# Designing a nanobody against a phosphohistidine phosphatase

The target is a phosphohistidine phosphatase from Gammaproteobacteria.

Target sequence: MLTQPGNRRKLLLIRHAKSSWKFPQLHDHDRPLNRRGERDSLTMARHLAEQDEALDVIFSSTAIRALDFAQLLSEFSGVSLVPDLSFYTFDADELLELLRNLPDSALRVAIVGHNPAITRVVNQLTRAALTNVPTAGIVAIDCMMESWGEIGESAENSQMAWYYTPKILRHAR

Starting nanobody (VHH): QVQLQESGGGLVQPGGSLRLSCAASGSISGIRSMGWYRQPPGKQREWVATITNRGITFYADSVKGRFAISRDNAKNTVYLQMNDLKPEDTAVYYCNAAKRGSQSWGQGTQVTVSS

This is the structural model for those sequences.
């Protein structure tokens, strides 16, 4: 079945889960999740699976705190995980350029990455004025574009569809 | 439970080709993607290629342009065509299938590229 909306895309921007600072000898890339990060990862992975967004792929930073969360997102949703060192970036312009180079055949894509890049790109695409996407937060963005290459060209071709965090889910229960 | 059976590994000279197969059986309804990982000697397992249930393919940079993943839905089988093989491609290759809430792995098939 061909999707009718070749110009309707979905982008999920996801911040890695909370990491530990108990191992100062580790490089930043290698810092593991802490216990809260492990619990939040399970909570958010279940929630994403319940949304049933029909994602084509999850791309993730290779940083351990991102990749371990992305693995759970992948397992619960049954969606392929593609680790990619390029997404280990804190720079919003770099992240935006990576988004523009996403394969156009993938219409529904999730990215697990880092602040401040995640928060700044969310604000640029949705005009949401968020001060911070917290760890394990997931922002879903509807993108009206025929190619990922159009992303960020106009704030009017993308808008927030939903936004959940571990804190929001605890209060909704 | 999904059972996965890999085949097609072997010894090949640099520049040669191999085709790996992965047949899926059991509870195969709901598989959303299948793919290949590899574990080179003394290294961690690394992702190689994925094909989704919609036929979208993804490749690691190290194999892009040389490897091609495909699927035969009638046989519930995924293939990895490996061309222009290099000694660095030497590894145990594992098939993976993902469905909501679970992942399944094959036993692995050895690929050795020897000069």
């Amino acid at each position: 079945m061909l999707t009718q909306p070749g110009n309707r895309r979905k982008l999920l921007l996801i911040r890695h889960a909370k990491s530990s600072w108990k191992f100062p000898q580790l490089h930043d890339h290698d810092r593991p999740l802490n216990r809260r990060g492990e619990r939040d990862s399970l909570t958010m992975a279940r929630h994403l699976a319940e949304q049933d967004e029909a994602l084509d792929v999850i791309f993730s930073s290779t940083a351990i705190r991102a990749l371990d969360f992305a693995q759970l997102l992948s397992e619960f949703s049954g969606v392929s995980l593609v680790p990619d060192l390029s997404f280990y970036t804190f720079d919003a312009d770099e992240l935006l350029e990576l988004l523009r180079n996403l394969p156009d055949s993938a219409l529904r894509v999730a990215i697990v990455g880092h602040n401040p890049a995640i928060t700044r790109v969310v604000n640029q695409l949705t005009r949401a004025a968020l001060t911070n996407v917290p760890t394990a937060g997931i922002v879903a963005i509807d993108c009206m574009m025929e190619s990922w290459g159009e992303i960020g060209e106009s704030a009017e071709n993308s808008q927030m569809a939903w936004y959940y965090t571990p804190k929001i889910l605890r209060h909704a229960r | 439970q999904v059972q996965l059976q890999e085949s097609g590994g072997g010894l090949v000279q640099p520049g040669g080709s191999l085709r790996l197969s992965c047949a899926a059986s059991g509870s195969i309804s709901g598989i959303r993607s299948m793919g290949w990982y590899r574990q080179p000697p003394g290294k961690q397992r690394e992702w190689v290629a994925t094909i989704t249930n919609r036929g979208i393919t993804f490749y690691a940079d190290s194999v892009k342009g040389r490897f091609a993943i495909s699927r035969d839905n009638a046989k519930n089988t995924v293939y990895l065509q490996m061309n222009d093989l290099k000694p660095e491609d030497t590894a145990v290759y594992y098939c993976n299938a993902a469905k909501r809430g679970s992942q399944s792995w094959g036993q692995g098939t050895q690929v050795t590229v020897s000069s």

The target site spans helical residues, including A49 and F76, strand residues such as V57 and V82, and loops carrying D52, D56, G78 and S80. Numbering is sequential along each chain, with no antibody scheme applied. All structures and changes in binding are computed predictions, untested by experiment.

Each round mutates the parent, the best design so far. The first parent has no reliably modelled position on the target.

## Round 1: R32Y, T52S and F58I

Combining R32Y in CDR1 with T52S and F58I in CDR2 gives a variant that scores below the parent. Neither design docks convincingly, so contacts cannot explain the difference.

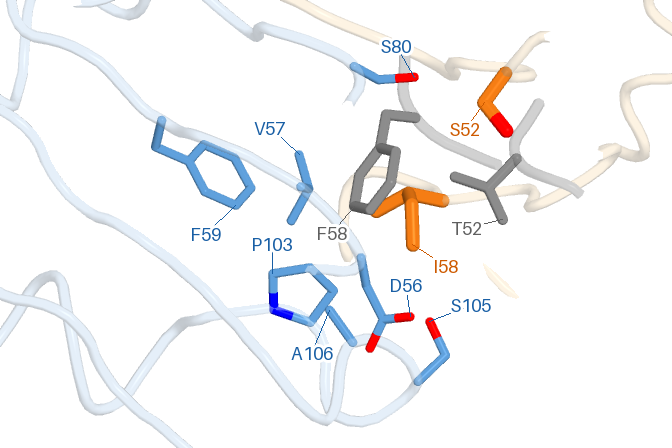
F58I and T52S near target V57, F59 and S80, with old side chains gray, new ones orange and target residues blue. These views use one predicted model apiece and draw its polar contacts as dashes; the text goes by what most predictions agree on, which may be fewer bonds.

## Round 2: S33N

The CDR1 mutation S33N underperforms in silico. A larger amide replaces the hydroxyl, but the binding geometry remains uncertain and offers no explanation.

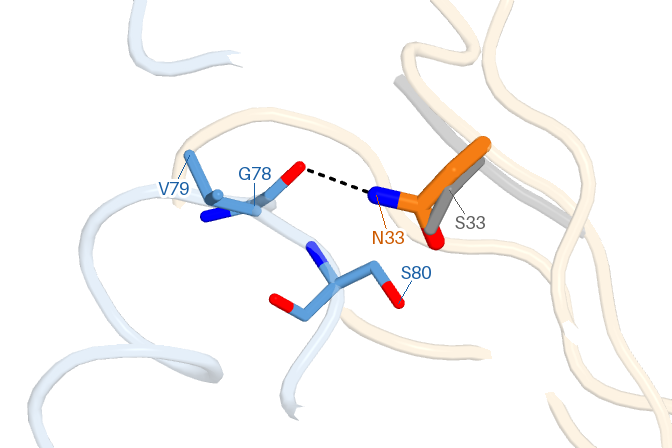
S33N beside target G78, V79 and S80.

## Round 3: G101W

With G101W in CDR3, predicted affinity rises sharply. The nanobody now has a defined pose, with W101 lying against target R46, A49, E50 and F76 and forming a backbone-to-backbone hydrogen bond with F76. The broad indole plausibly supplies an anchor that glycine cannot. G101W is carried forward.

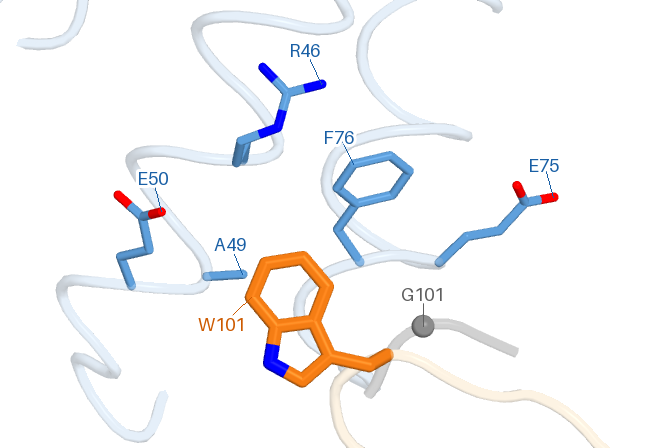
G101W among target R46, A49, E50 and F76.

## Round 4: S33T

Predicted affinity falls steeply with S33T. The parent's serine hydrogen-bonds to target S80, whereas the variant cannot be placed reliably. Threonine retains a hydroxyl, so its extra methyl group may fit poorly in these surroundings.

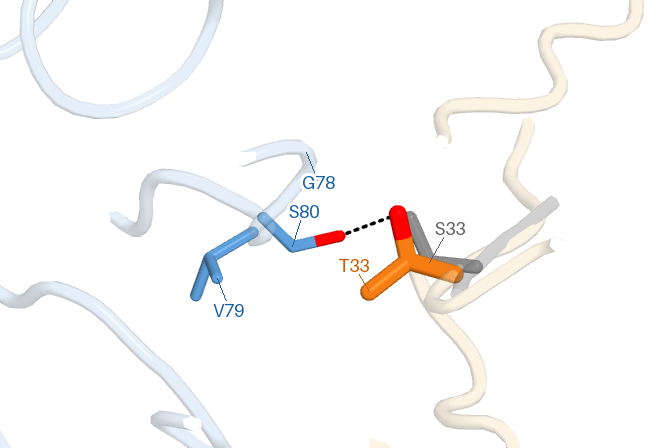
S33T near target G78, V79 and S80.

## Round 5: R54N, A98V and S102A

R54N in CDR2, together with A98V and S102A in CDR3, scores far below the parent. Beforehand, R54 forms a salt bridge with target D56, A98 rests on target G78, and S102 grazes target E75. Afterwards the pose is uncertain. Lost charge or crowding by valine could contribute, but neither is tested alone.

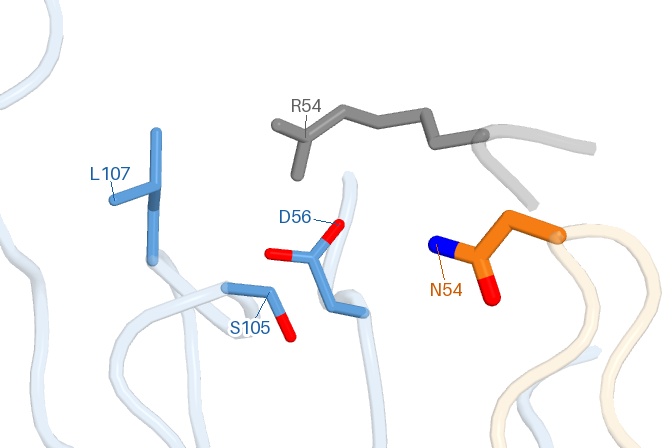
R54N with target D56, S105 and L107.

## Round 6: R32Y, R54K and F58Y

The modelled interface deteriorates greatly under R32Y, R54K and F58Y. The parent's R32 pairs with target D52, hydrogen-bonds to the target S77 backbone and lies against G78. Its F58 covers target V57, F59 and V82. The variant has no dependable pose. Lysine preserves the charge facing target D56, so the lost R32 charge or a hydroxyl on the hydrophobic patch seem likelier causes.

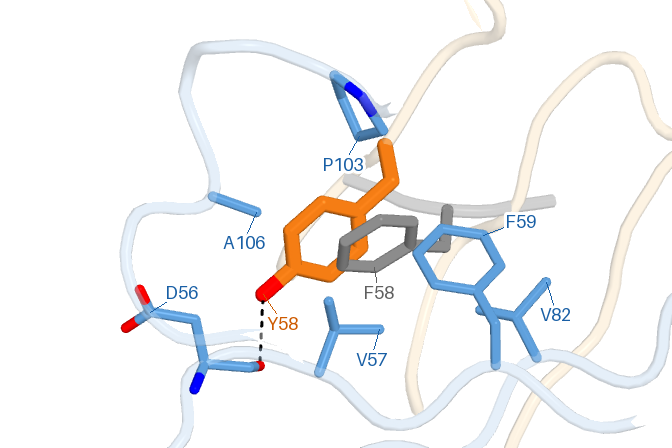
F58Y against target V57, F59 and V82.

## Round 7: W101L

Predicted affinity decreases with W101L. Leucine keeps the backbone hydrogen bond and packing with target F76 but no longer reaches R46, A49 or E50. Binder R100 also loses its salt bridge and packing with target D52. The large ring appears both to cover the helical surface and to help position its neighbor.

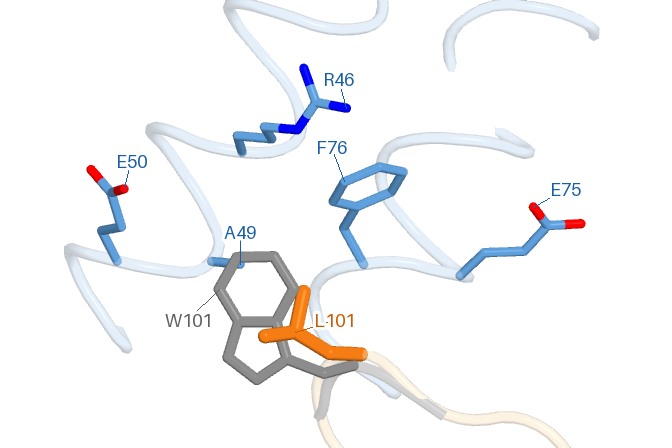
W101L near target R46, A49, E50 and F76.

## Round 8: R32N, I56L and R100Y

The combination of R32N, I56L in CDR2 and R100Y in CDR3 badly underperforms in silico. In the parent, I56 touches target D56, S105 and A106. R100 forms a salt bridge with target D52, hydrogen-bonds to the A49 backbone and contacts S77. The variant's placement is unresolved, perhaps because both arginines serving target D52 are gone.

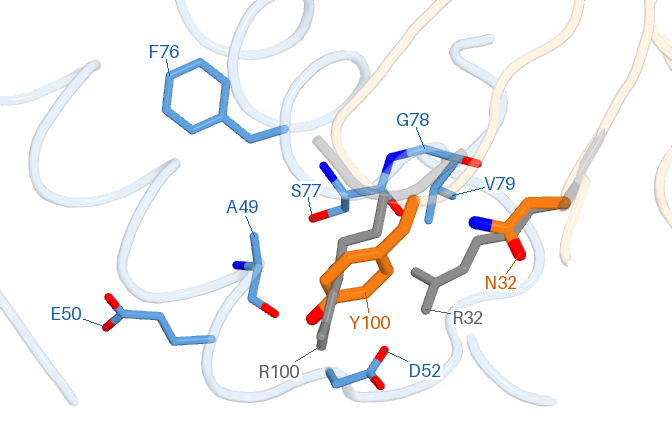
R100Y and R32N overlaid on the parent's pose, near target A49, D52 and S77.

## Round 9: F58Q

F58Q causes a large fall in predicted affinity. A polar amide replaces the ring that covers target V57, F59 and V82, and no trustworthy pose remains. These nonpolar strand residues probably need a hydrophobic partner.

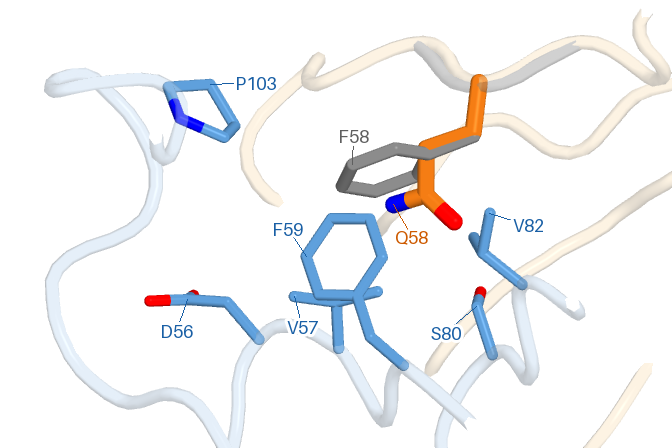
F58Q superimposed on the parent's pose, beside target V57, F59 and V82.

## Round 10: W101Y

The W101Y variant scores far below the parent. Tyrosine retains contact with target A49 and F76, including the backbone hydrogen bond, but loses R46 and E50. Binder R100 also stops packing against target A49. Aromaticity alone seems insufficient, although the contacts do not explain why tyrosine costs more than leucine.

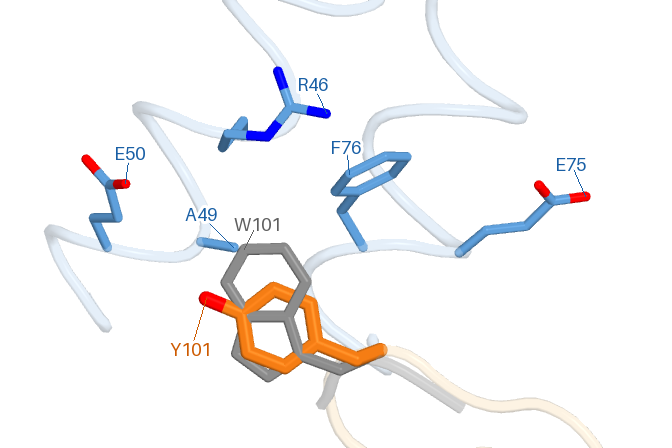
W101Y among target R46, A49, E50 and F76.

## Round 11: S33A

With S33A, predicted affinity decreases greatly. Alanine lacks the hydroxyl that bonds to target S80, and the pose becomes uncertain. Alongside round 4, this suggests that both the hydroxyl and its precise fit matter.

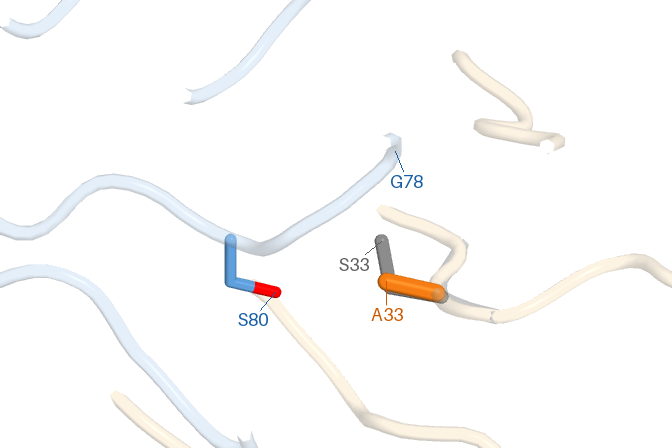
S33A laid onto the parent's pose, with target G78 and S80.

## Round 12: R32F

The modelled interface deteriorates severely with R32F. Phenylalanine can reproduce neither the salt bridge to target D52 nor arginine's hydrogen bonding, and the variant finds no convincing position. This single mutation points to a need for arginine's polar tip.

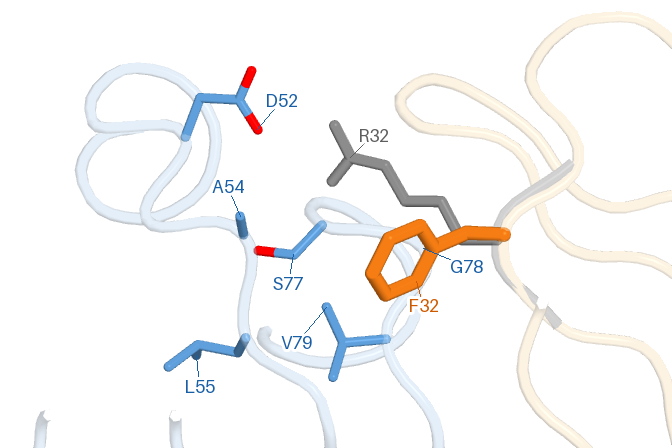
R32F overlaid on the parent's pose, near target D52, S77 and G78.

## Round 13: I56L

On its own, I56L outperforms the parent in silico. Leucine meets the same target residues, D56, S105 and A106, while binder F58 loses contact with target F59. The contacts do not explain the gain, though leucine's branching may fit more comfortably. The loss in round 8 thus probably reflects its other mutations. I56L joins G101W in the parent.

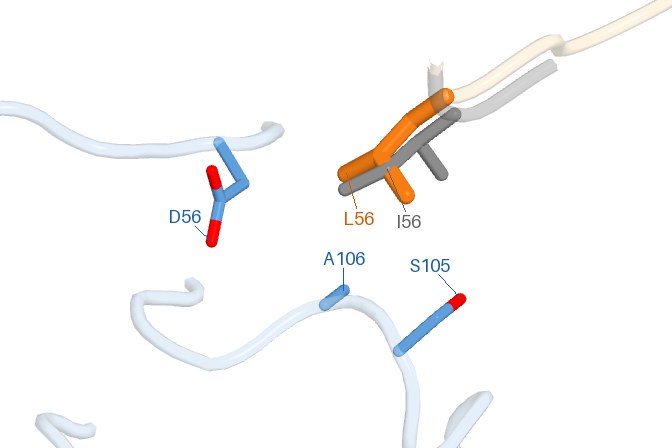
I56L beside target D56, S105 and A106.

## Round 14: S33T

Repeated in the new parent, S33T scores far below it. Here serine only brushes target G78 and S80, whereas threonine presses against V79 and S80 without hydrogen-bonding. Binder T50 gains a hydrogen bond to target S80, and R100 loses contact with target S77. These modest shifts do not readily account for so large a loss.

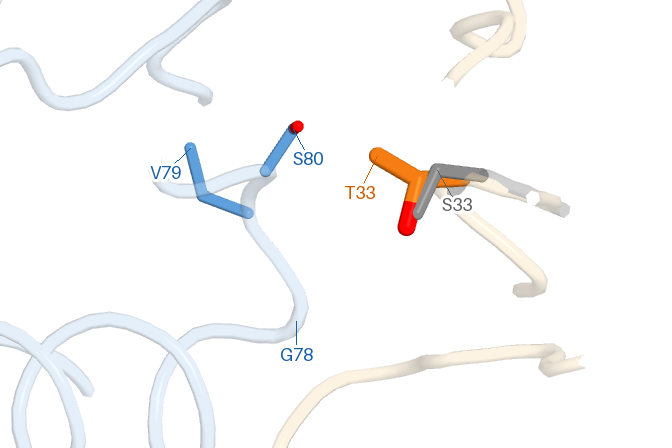
S33T alongside target G78, V79 and S80.

## Round 15: S33T, T50N and A98M

When S33T comes with T50N in CDR2 and A98M, the modelled interface improves. Replacing serine's glancing contacts, T33 hydrogen-bonds to the backbone of target G78 and S80 and rests against S80. N50 keeps threonine's packing with target S80 and adds a hydrogen bond, while M98, like alanine, contacts target G78.

Since S33T alone is unfavorable, one or both companions probably help its hydroxyl reach the target backbone. Their contributions are not separated, and all three mutations are carried forward.

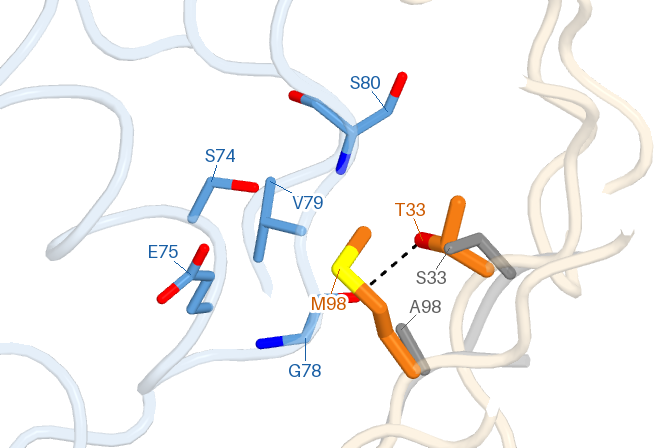
S33T and A98M near target G78, V79 and S80.

## Round 16: R32W

Predicted affinity falls sharply with R32W. The parent's arginine still engages target D52, S77 and G78, but the tryptophan variant cannot be docked with confidence. As with phenylalanine, aromatic bulk seems a poor substitute for charge beside an aspartate.

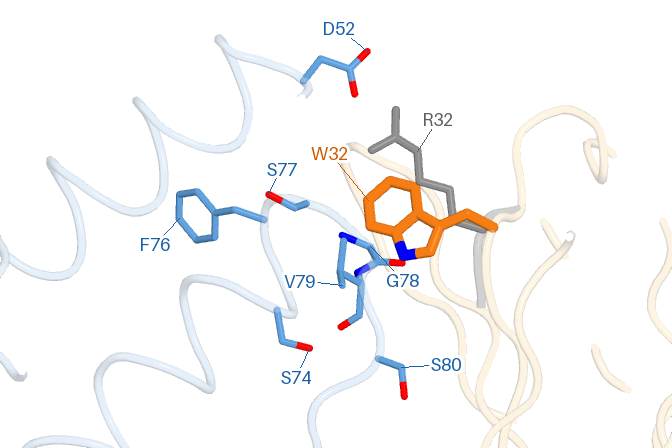
R32W superimposed on the parent's pose, with target D52, S77 and G78.

## Round 17: N50F, R54K and F58M

Together, N50F, R54K and F58M strongly underperform in silico. F50 touches target V57, S80 and V82 but loses asparagine's hydrogen bond. K54 keeps the salt bridge to target D56 and bonds to the target A54 backbone. M58 contacts target F59 and V82 instead of V57 and V82, and L56 gains target V57.

Binder T33 exchanges its backbone hydrogen bonds and packing for a different hydrogen bond to target S80. Disruption of this polar network may explain the loss, but no single mutation can be blamed.

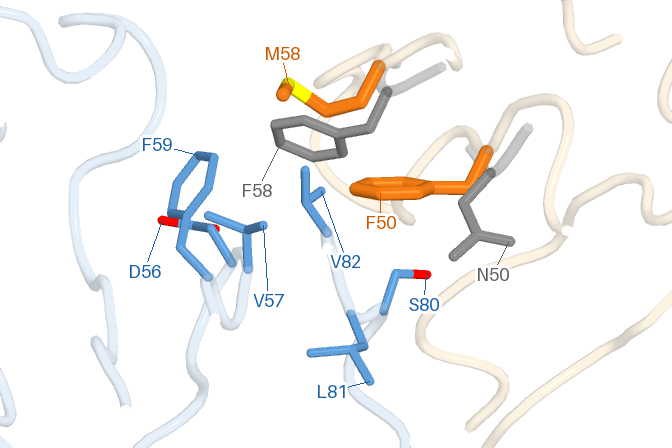
F58M and N50F near target V57, F59, S80 and V82.

## The resulting design

The best design carries S33T, T50N, I56L, A98M and G101W. It scores far above the start and has a confidently predicted interface.

Final sequence: QVQLQESGGGLVQPGGSLRLSCAASGSISGIRTMGWYRQPPGKQREWVANITNRGLTFYADSVKGRFAISRDNAKNTVYLQMNDLKPEDTAVYYCNAMKRWSQSWGQGTQVTVSS

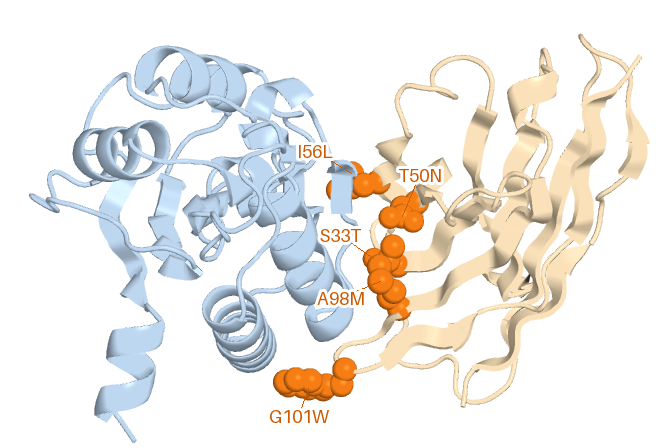
The whole complex, with the target pale blue, the binder pale orange and side chains that differ from the start as orange spheres.

## What this target wants from a binder

The predictions favor tryptophan at binder position 101, spanning target R46, A49, E50 and F76. They also favor positive charge opposite the acidic loops, with R32 and R100 at target D52 and R54 at target D56. Of these arginines, only R32 is tested alone.

Hydrophobic side chains suit the adjoining surface: F58 on target V57 and V82, framework W47 on target V82 and P83, and L56 beside target A106. The target's G78 to S80 loop favors compact hydrogen-bonding partners, T33 and N50, with M98 alongside, a preference supported only as a set.

The predictions argue against smaller residues at binder position 101, aromatics at 32, glutamine at 58 and removal of the hydroxyl at 33. Threonine at 33 is also disfavored alone, and is best introduced together with N50 and M98.